The starting design is a 113-residue nanobody (VHH) modelled against a GNAT family acetyltransferase from Gammaproteobacteria.

Target: MSQIPSVTIKPINWKETLPLRHKVLWPDKPVGFCLVDGDESAWHLGAYLDETMVGVASVFALGEQARLRKFAVDPEHQNKGIGSQMLTFIINALRQQGTVSTFWCDARESASAVYQRVGMKKYGERFFKGDIPYFKMSMSIK

Starting design: QVQLQESGGGLVQPGGSLRLSCAASGTIRLSLNVGWYRQAPGKERELVASIFVQDYAEYAESVEGRFTISRDNVKNTLYLQMNSLKPEDTAMYYCRDNAYGSWGQGTQVTVSS

Predicted structure:
């Protein structure tokens, strides 16, 4: 309990997501590969230890659904509860707002535990992006 | 199915203020993600401000500190308070519900001395 670092989670501009998206998700591609259609109107969050951004997440709205995309925690800071803190922050904000029924993402199978810990469940069939297995994961927002 | 109607535009002198409203009707409430866009003559439509969830607003750099986006979920209405208006703010202003891709018809704002 006392060993979990305290992070500051705050909204950021979409351009500020790009360094960590690139470093963590697509290090061998140009930075432009990390862009997502709709970035300029989506909700972007950075997680900070002191002045260092160590995590990013982006939330997109479609109807009554909110989709998490490009969720990444710097490998040097993983397994410190940062991912869970970011997901919990997002889920609480969506509940407070009151117009979202479902929060979902495409989750790597290997990362399923962090999503399950915050109450998301797998649904549908396993699928692949390249050679990496994925499941869709979702939860009801109330 | 969201039908959006903007109002509150008009002619105003530099330094003045206007408050735009966007009323949503039909069977669907304003979504999680709504915003204001503008288009000046000969320019592409650009984001002015958007609001996601209750307290997370994003603003174009050119309007930050002068404009405030807000929403009233009881009235199902989105607002844009525009202060310290400049001639460069002259444009047609559009409301958009980004979760449904729905646009309003627009309201003209003209800032002229």
């Amino acid at each position: 309990m006392s060993q979990i670092p305290s992070v500051t989670i705050k909204p950021i501009n979409w351009k500020e997501t790009l360094p960590l998206r690139h470093k963590v998700l697509w290090p061998d591609k140009p930075v432009g590969f990390c862009l997502v259609d709709g970035d300029e109107s989506a909700w972007h969050l950075g997680a900070y230890l002191d002045e260092t951004m160590v995590g990013v997440a982006s939330v997109f709205a479609l109807g009554e659904q909110a989709r998490l995309r490009k969720f990444a925690v710097d490998p040097e800071h993983q397994n410190k509860g940062i991912g869970s803190q970011m997901l919990t922050f997002i889920i609480n904000a969506l509940r407070q707002q009151g117009t979202v029924s479902t929060f979902w993402c495409d989750a790597r199978e290997s990362a399923s535990a962090v999503y399950q810990r915050v109450g998301m469940k797998k649904y549908g069939e396993r699928f692949f992006k390249g050679d990496i297995p994925y499941f869709k994961m979702s939860m009801s927002i109330k | 199915q969201v039908q959006l109607q903007e109002s509150g535009g008009g002619l105003v002198q530099p330094g003045g203020s206007l408050r735009l409203s966007c009323a949503a009707s039909g069977t669907i409430r304003l979504s999680l993600n709504v915003g204001w866009y503008r288009q000046a003559p000969g320019k592409e439509r650009e984001l002015v401000a958007s609001i996601f969830v209750q307290d997370y607003a994003e603003y174009a750099e050119s309007v930050e500190g002068r404009f405030t986006i807000s929403r009233d979920n009881v009235k199902n209405t989105l607002y844009l308070q525009m202060n310290s208006l400049k001639p460069e703010d002259t444009a047609m202003y559009y409301c958009r519900d980004n979760a449904y891709g729905s646009w309003g018809q627009g309201t003209q704002v003209t800032v002229s001395s």

All structures and binding outcomes here are computed, and none has been checked by experiment. Residues are numbered sequentially along each chain, not by an antibody scheme.

All three binder loops meet the target. In CDR1, L32 sits against a largely hydrophobic patch around target A61 and L94. In CDR2, F52, V53 and Y56 gather around target W43, while E58 hydrogen-bonds to target N13. In CDR3, A99 and Y100 lie against the target loop at G63. Each design is made from, and compared with, the best one so far, called the working design.

## Design 1: L32M

Binder L32 contacts target A61, L94, Q97 and V100, and its backbone hydrogen-bonds to target T99. In terms of predicted binding, L32M is neither a gain nor a loss, and it is not kept. Methionine preserves these contacts and also reaches target A66, suggesting that the patch accepts another nonpolar side chain without rewarding extra length.

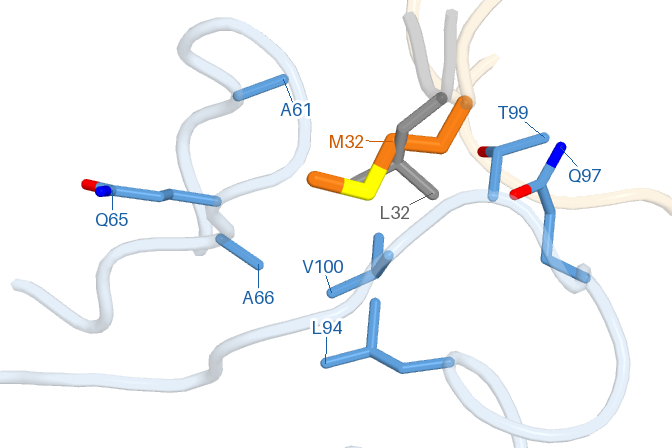
L32M near target A61, A66, L94 and V100, with the old side chain gray, the new one orange and target residues blue. Only one of the repeated predictions is pictured each time, with dashes for its possible hydrogen bonds; a bond that most other predictions lack is treated as absent in the text.

## Design 2: V53I

Binder V53 rests against target W43 and Q97. V53I is predicted to leave binding about the same, so valine stays. Isoleucine adds a contact with target A93, and binder R29 gains a hydrogen bond to the backbone of target G98. The site appears to have room for an extra carbon but little need of it.

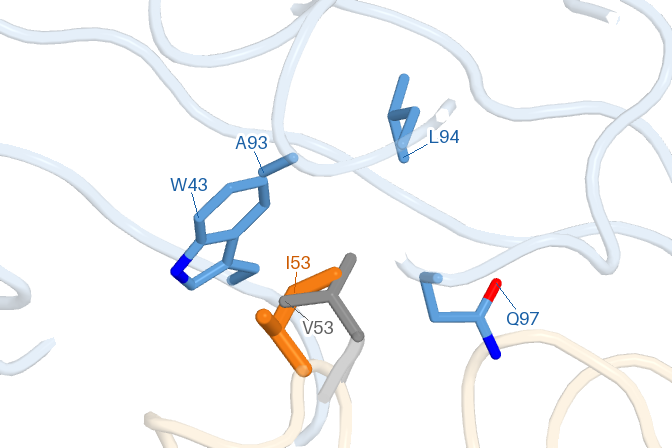
V53I near target W43, A93 and Q97.

## Design 3: S31V

Binder S31 only grazes target G63 and T99. S31V sharply lowers predicted affinity and is discarded. No reliable bound arrangement emerges. A branched, nonpolar side chain may crowd this edge of the interface or disturb the shape of CDR1.

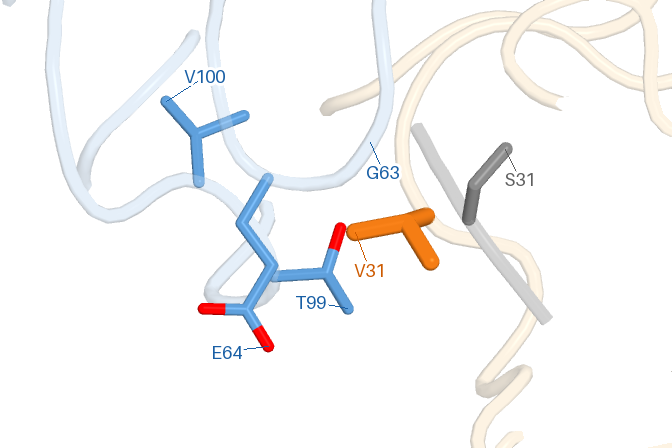
S31V overlaid on the earlier pose, near target G63, E64 and T99.

## Design 4: L32Q

L32Q puts an amide where leucine meets target A61, L94, Q97 and V100. Its modelled effect is to weaken binding greatly, and it is dropped. The binder cannot be placed with confidence, plausibly because burying a polar group in this patch costs hydrogen bonds to water.

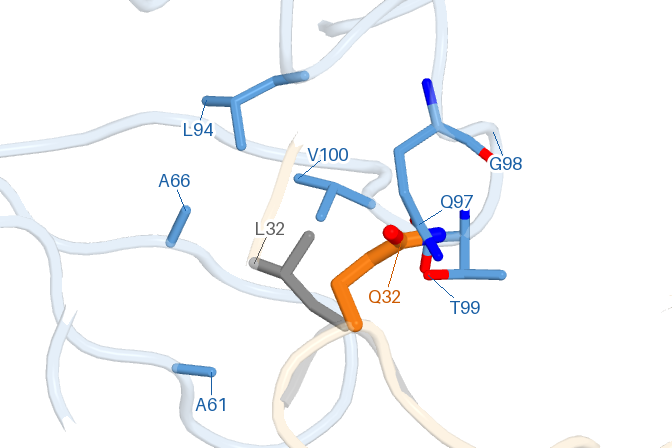
L32Q overlaid on the earlier pose, near target A61, L94 and V100.

## Design 5: A99L

Binder A99 touches target A61, L62 and G63 and shares a backbone hydrogen bond with G63. With A99L, predicted binding drops steeply, so alanine stays. No dependable pose is found. Leucine is probably too bulky for a place where the two backbones come so close.

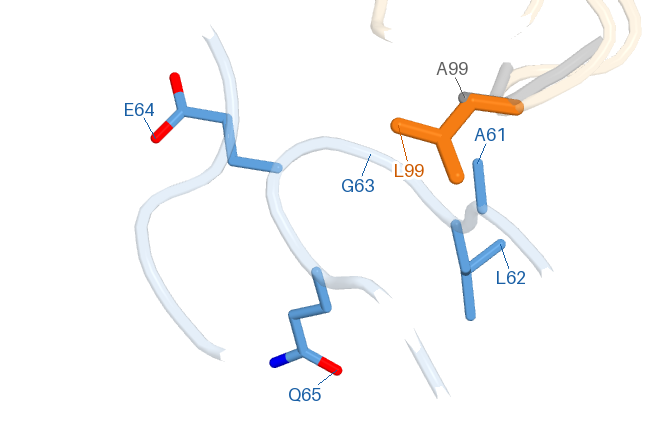
A99L overlaid on the earlier pose, near target A61, L62 and G63.

## Design 6: N33L+F52Y

Binder N33 hydrogen-bonds to the backbone of target S41, while F52 nestles among target A42, W43, V59, F60 and A61. N33L+F52Y is predicted to give a far weaker binder, with no settled pose, and is rejected. Leucine cannot make a side-chain hydrogen bond, and tyrosine brings a hydroxyl into nonpolar surroundings, but this design cannot separate the two effects.

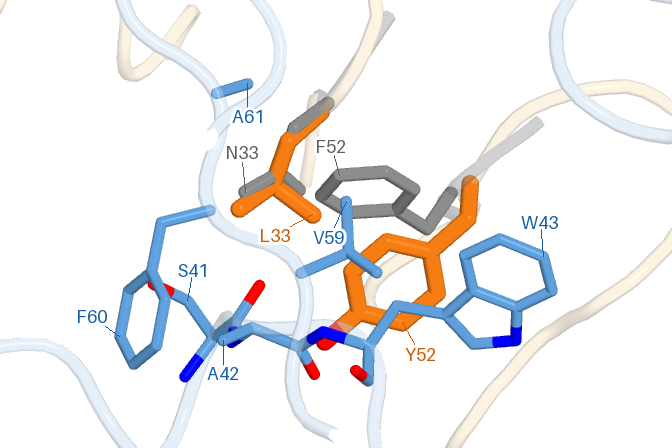
N33L+F52Y overlaid on the earlier pose, near target S41, W43 and F60.

## Design 7: L32I

L32I moves the branch point of the side chain facing target A61, L94, Q97 and V100. In terms of predicted binding it is an improvement, and it becomes the working design. Isoleucine retains only the contacts with Q97 and V100, so the contacts do not explain the gain. Branching nearer the backbone may help shape CDR1 while keeping the position hydrophobic.

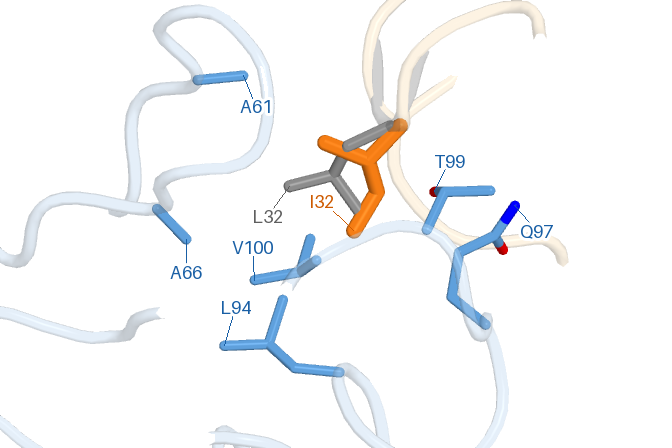
L32I near target A61, L94, Q97 and V100.

## Design 8: F52Y

F52Y adds a hydroxyl to the ring that lies against target A42, W43, V59, F60 and A61. Against the working design, it is predicted to leave a much poorer binder and is not kept. The pose is uncertain, but this mutation evidently needs no help from N33L to do harm. The hydroxyl may lack either room or a hydrogen-bond partner.

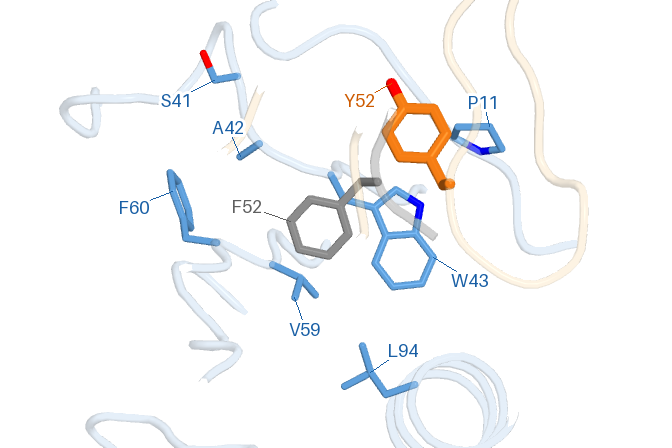
F52Y near target A42, W43, V59 and F60.

## Design 9: V53P

In the working design, binder V53 touches only target W43. V53P keeps predicted affinity about the same and is not adopted. Proline contacts target W43 and Q97, and binder R29 gains a hydrogen bond to the backbone of target G98. Binder I32 trades target V100 for A61, while F52 trades target V59 and F60 for S41. These gains and losses may roughly cancel.

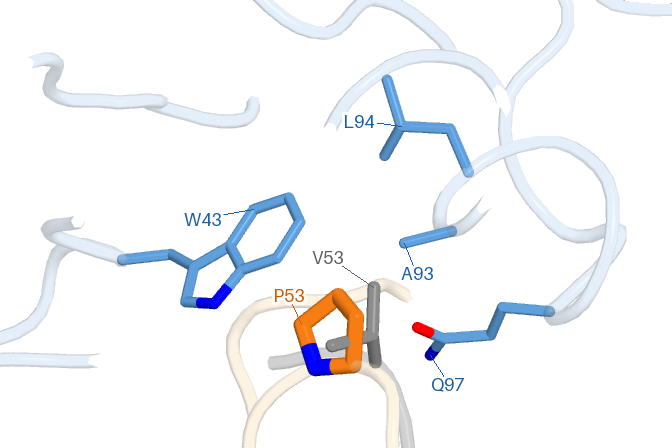
V53P near target W43, A93 and Q97.

## Design 10: F52D

F52D removes the aromatic ring that contacts target W43 and its neighbours. The computed effect is to weaken binding severely, so phenylalanine stays. No convincing complex emerges, probably because a short, charged aspartate covers little of this nonpolar surface and is costly to bury.

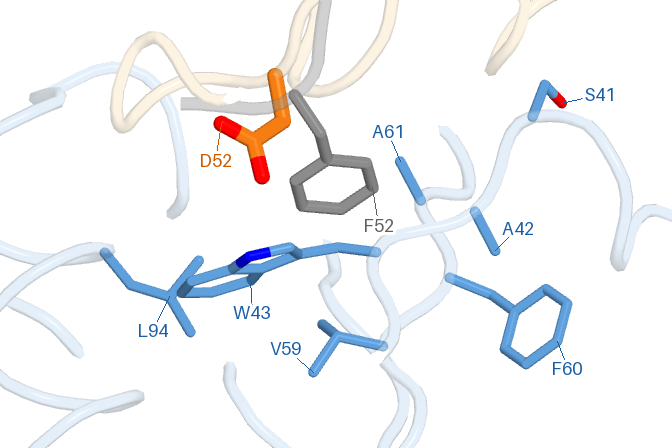
F52D overlaid on the earlier pose, near target A42, W43, V59 and F60.

## Design 11: S31I

S31I enlarges the serine that lightly brushes target G63 and T99. Modelled binding falls sharply, and the mutation is discarded. As with valine, there is no trustworthy pose. Both results suggest that this position needs a small or polar residue, even though serine makes little contact.

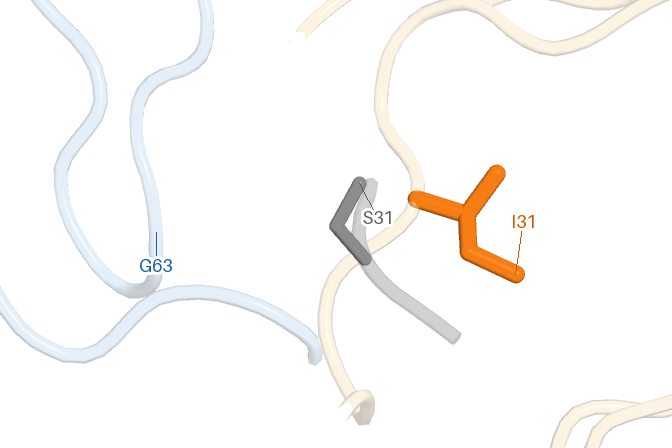
S31I near target G63.

## Design 12: I32P

Binder I32 leans on target Q97 and V100. I32P is expected to leave a far weaker binder and is rejected. Its placement is unresolved. Although nonpolar, proline has little reach, lacks a backbone NH and restricts the chain, so it may distort CDR1.

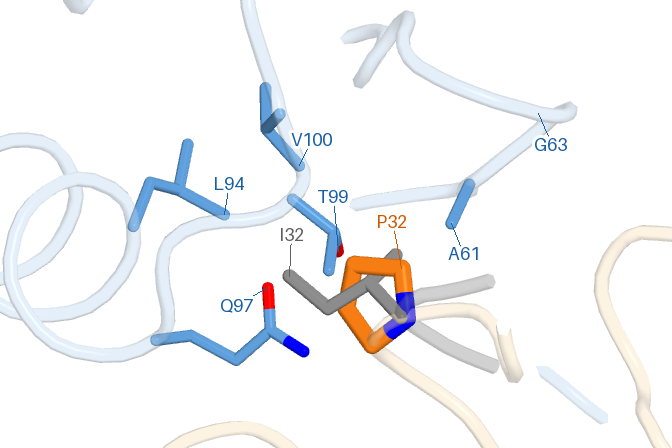
I32P near target A61, L94, Q97 and V100.

## Design 13: A99L

A99L, now alongside L32I, again replaces the alanine touching target A61, L62 and G63. For predicted binding it is a large step backward, and it is dropped. The binder again has no clear pose, consistent with crowding that the change in CDR1 does not relieve.

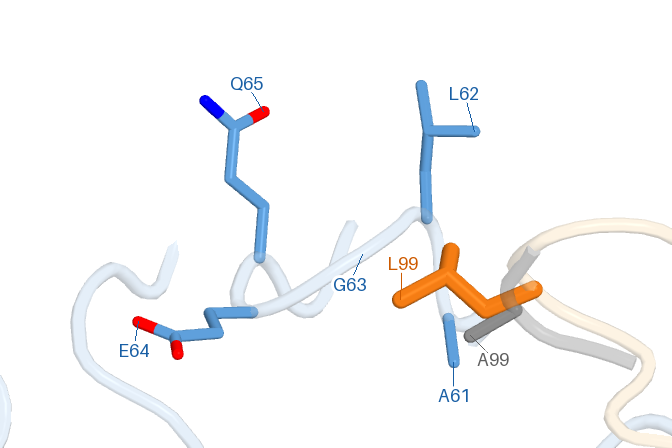
A99L overlaid on the earlier pose, near target A61, L62 and G63.

## Design 14: V53D

V53D introduces a negative charge where valine meets target W43. It is predicted to leave a much poorer binder and is not kept. No reliable pose is available. Since isoleucine and proline are tolerated, the likely problem is a carboxylate losing its water against the tryptophan ring.

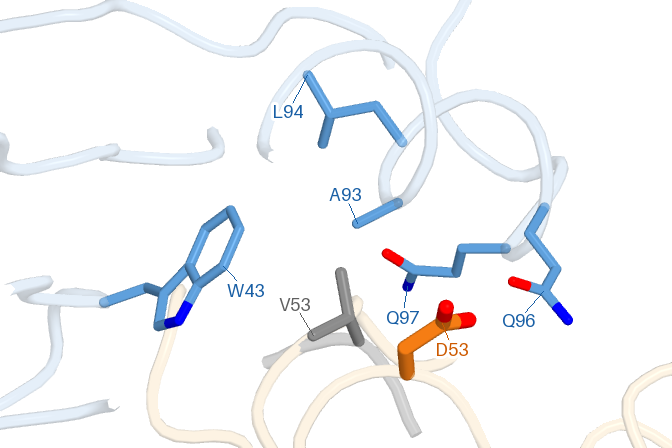
V53D near target W43, A93 and Q97.

## Design 15: N33S+V53P

Binder N33 hydrogen-bonds to the backbone of target S41, and V53 touches target W43. N33S+V53P raises predicted affinity, and both mutations join the working design. Serine keeps the hydrogen bond, and proline contacts target W43 and Q97. Binder I32 and F52 exchange partners as in design 9, and binder N98 now touches target S41.

Because V53P alone is neutral, the gain points to N33S, either by itself or together with proline. The shorter serine may let the binder settle closer to target S41.

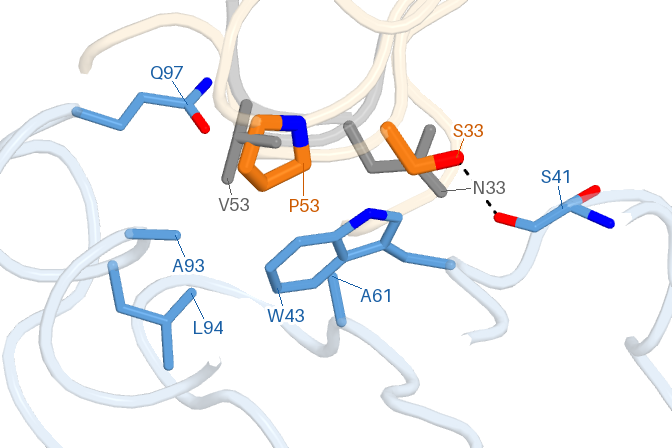
N33S+V53P near target S41, W43, A61 and Q97.

## Design 16: A99G

A99G removes the methyl group from the residue lying against target A61, L62 and G63. Its predicted effect is to strengthen binding, and it is carried forward. Glycine keeps only the backbone hydrogen bond with G63, and binder I32 loses its contact with target Q97. Added contact therefore cannot explain the gain. Given the results with leucine, a smaller, more flexible residue may let the backbones pair with less strain.

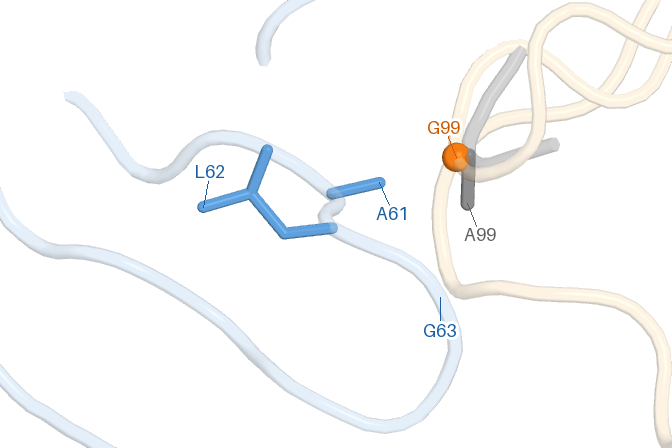
A99G near target A61, L62 and G63.

## The final design and the target's preferences

The best design overall carries L32I+N33S+V53P+A99G. It is predicted to bind far better than the starting design, and its interface is modelled with confidence.

Final design: QVQLQESGGGLVQPGGSLRLSCAASGTIRLSISVGWYRQAPGKERELVASIFPQDYAEYAESVEGRFTISRDNVKNTLYLQMNSLKPEDTAMYYCRDNGYGSWGQGTQVTVSS

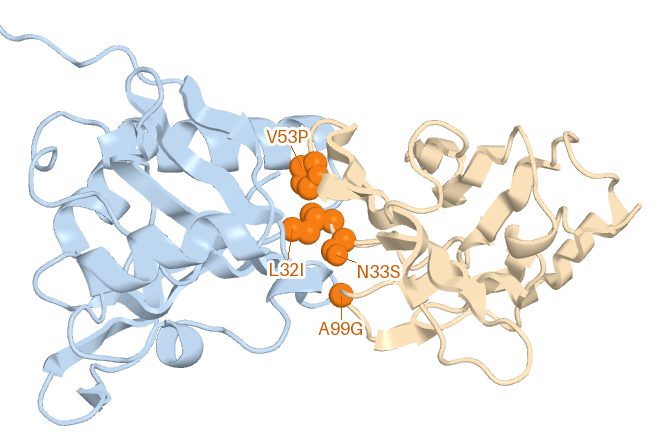
The final complex, with the target pale blue, the binder pale orange and side chains that differ from the start as orange spheres.

The predictions favor a hydrophobic centre, with binder I32 against target A61 and L94, F52 against target S41, A42 and W43, and a nonpolar residue at binder position 53 beside W43. Around it, they favor small residues that hydrogen-bond to the target backbone: serine at binder position 33, tested only with P53, and glycine at 99. Binder R29, E58 and framework N73 add hydrogen bonds in the final model, and Q54, Y56, N98 and Y100 add packing, though none of these is tested by mutation.

The changes to avoid, by these predictions, are branched nonpolar residues at binder position 31, glutamine or proline at 32, tyrosine or aspartate at 52, aspartate at 53, and bulk at 99.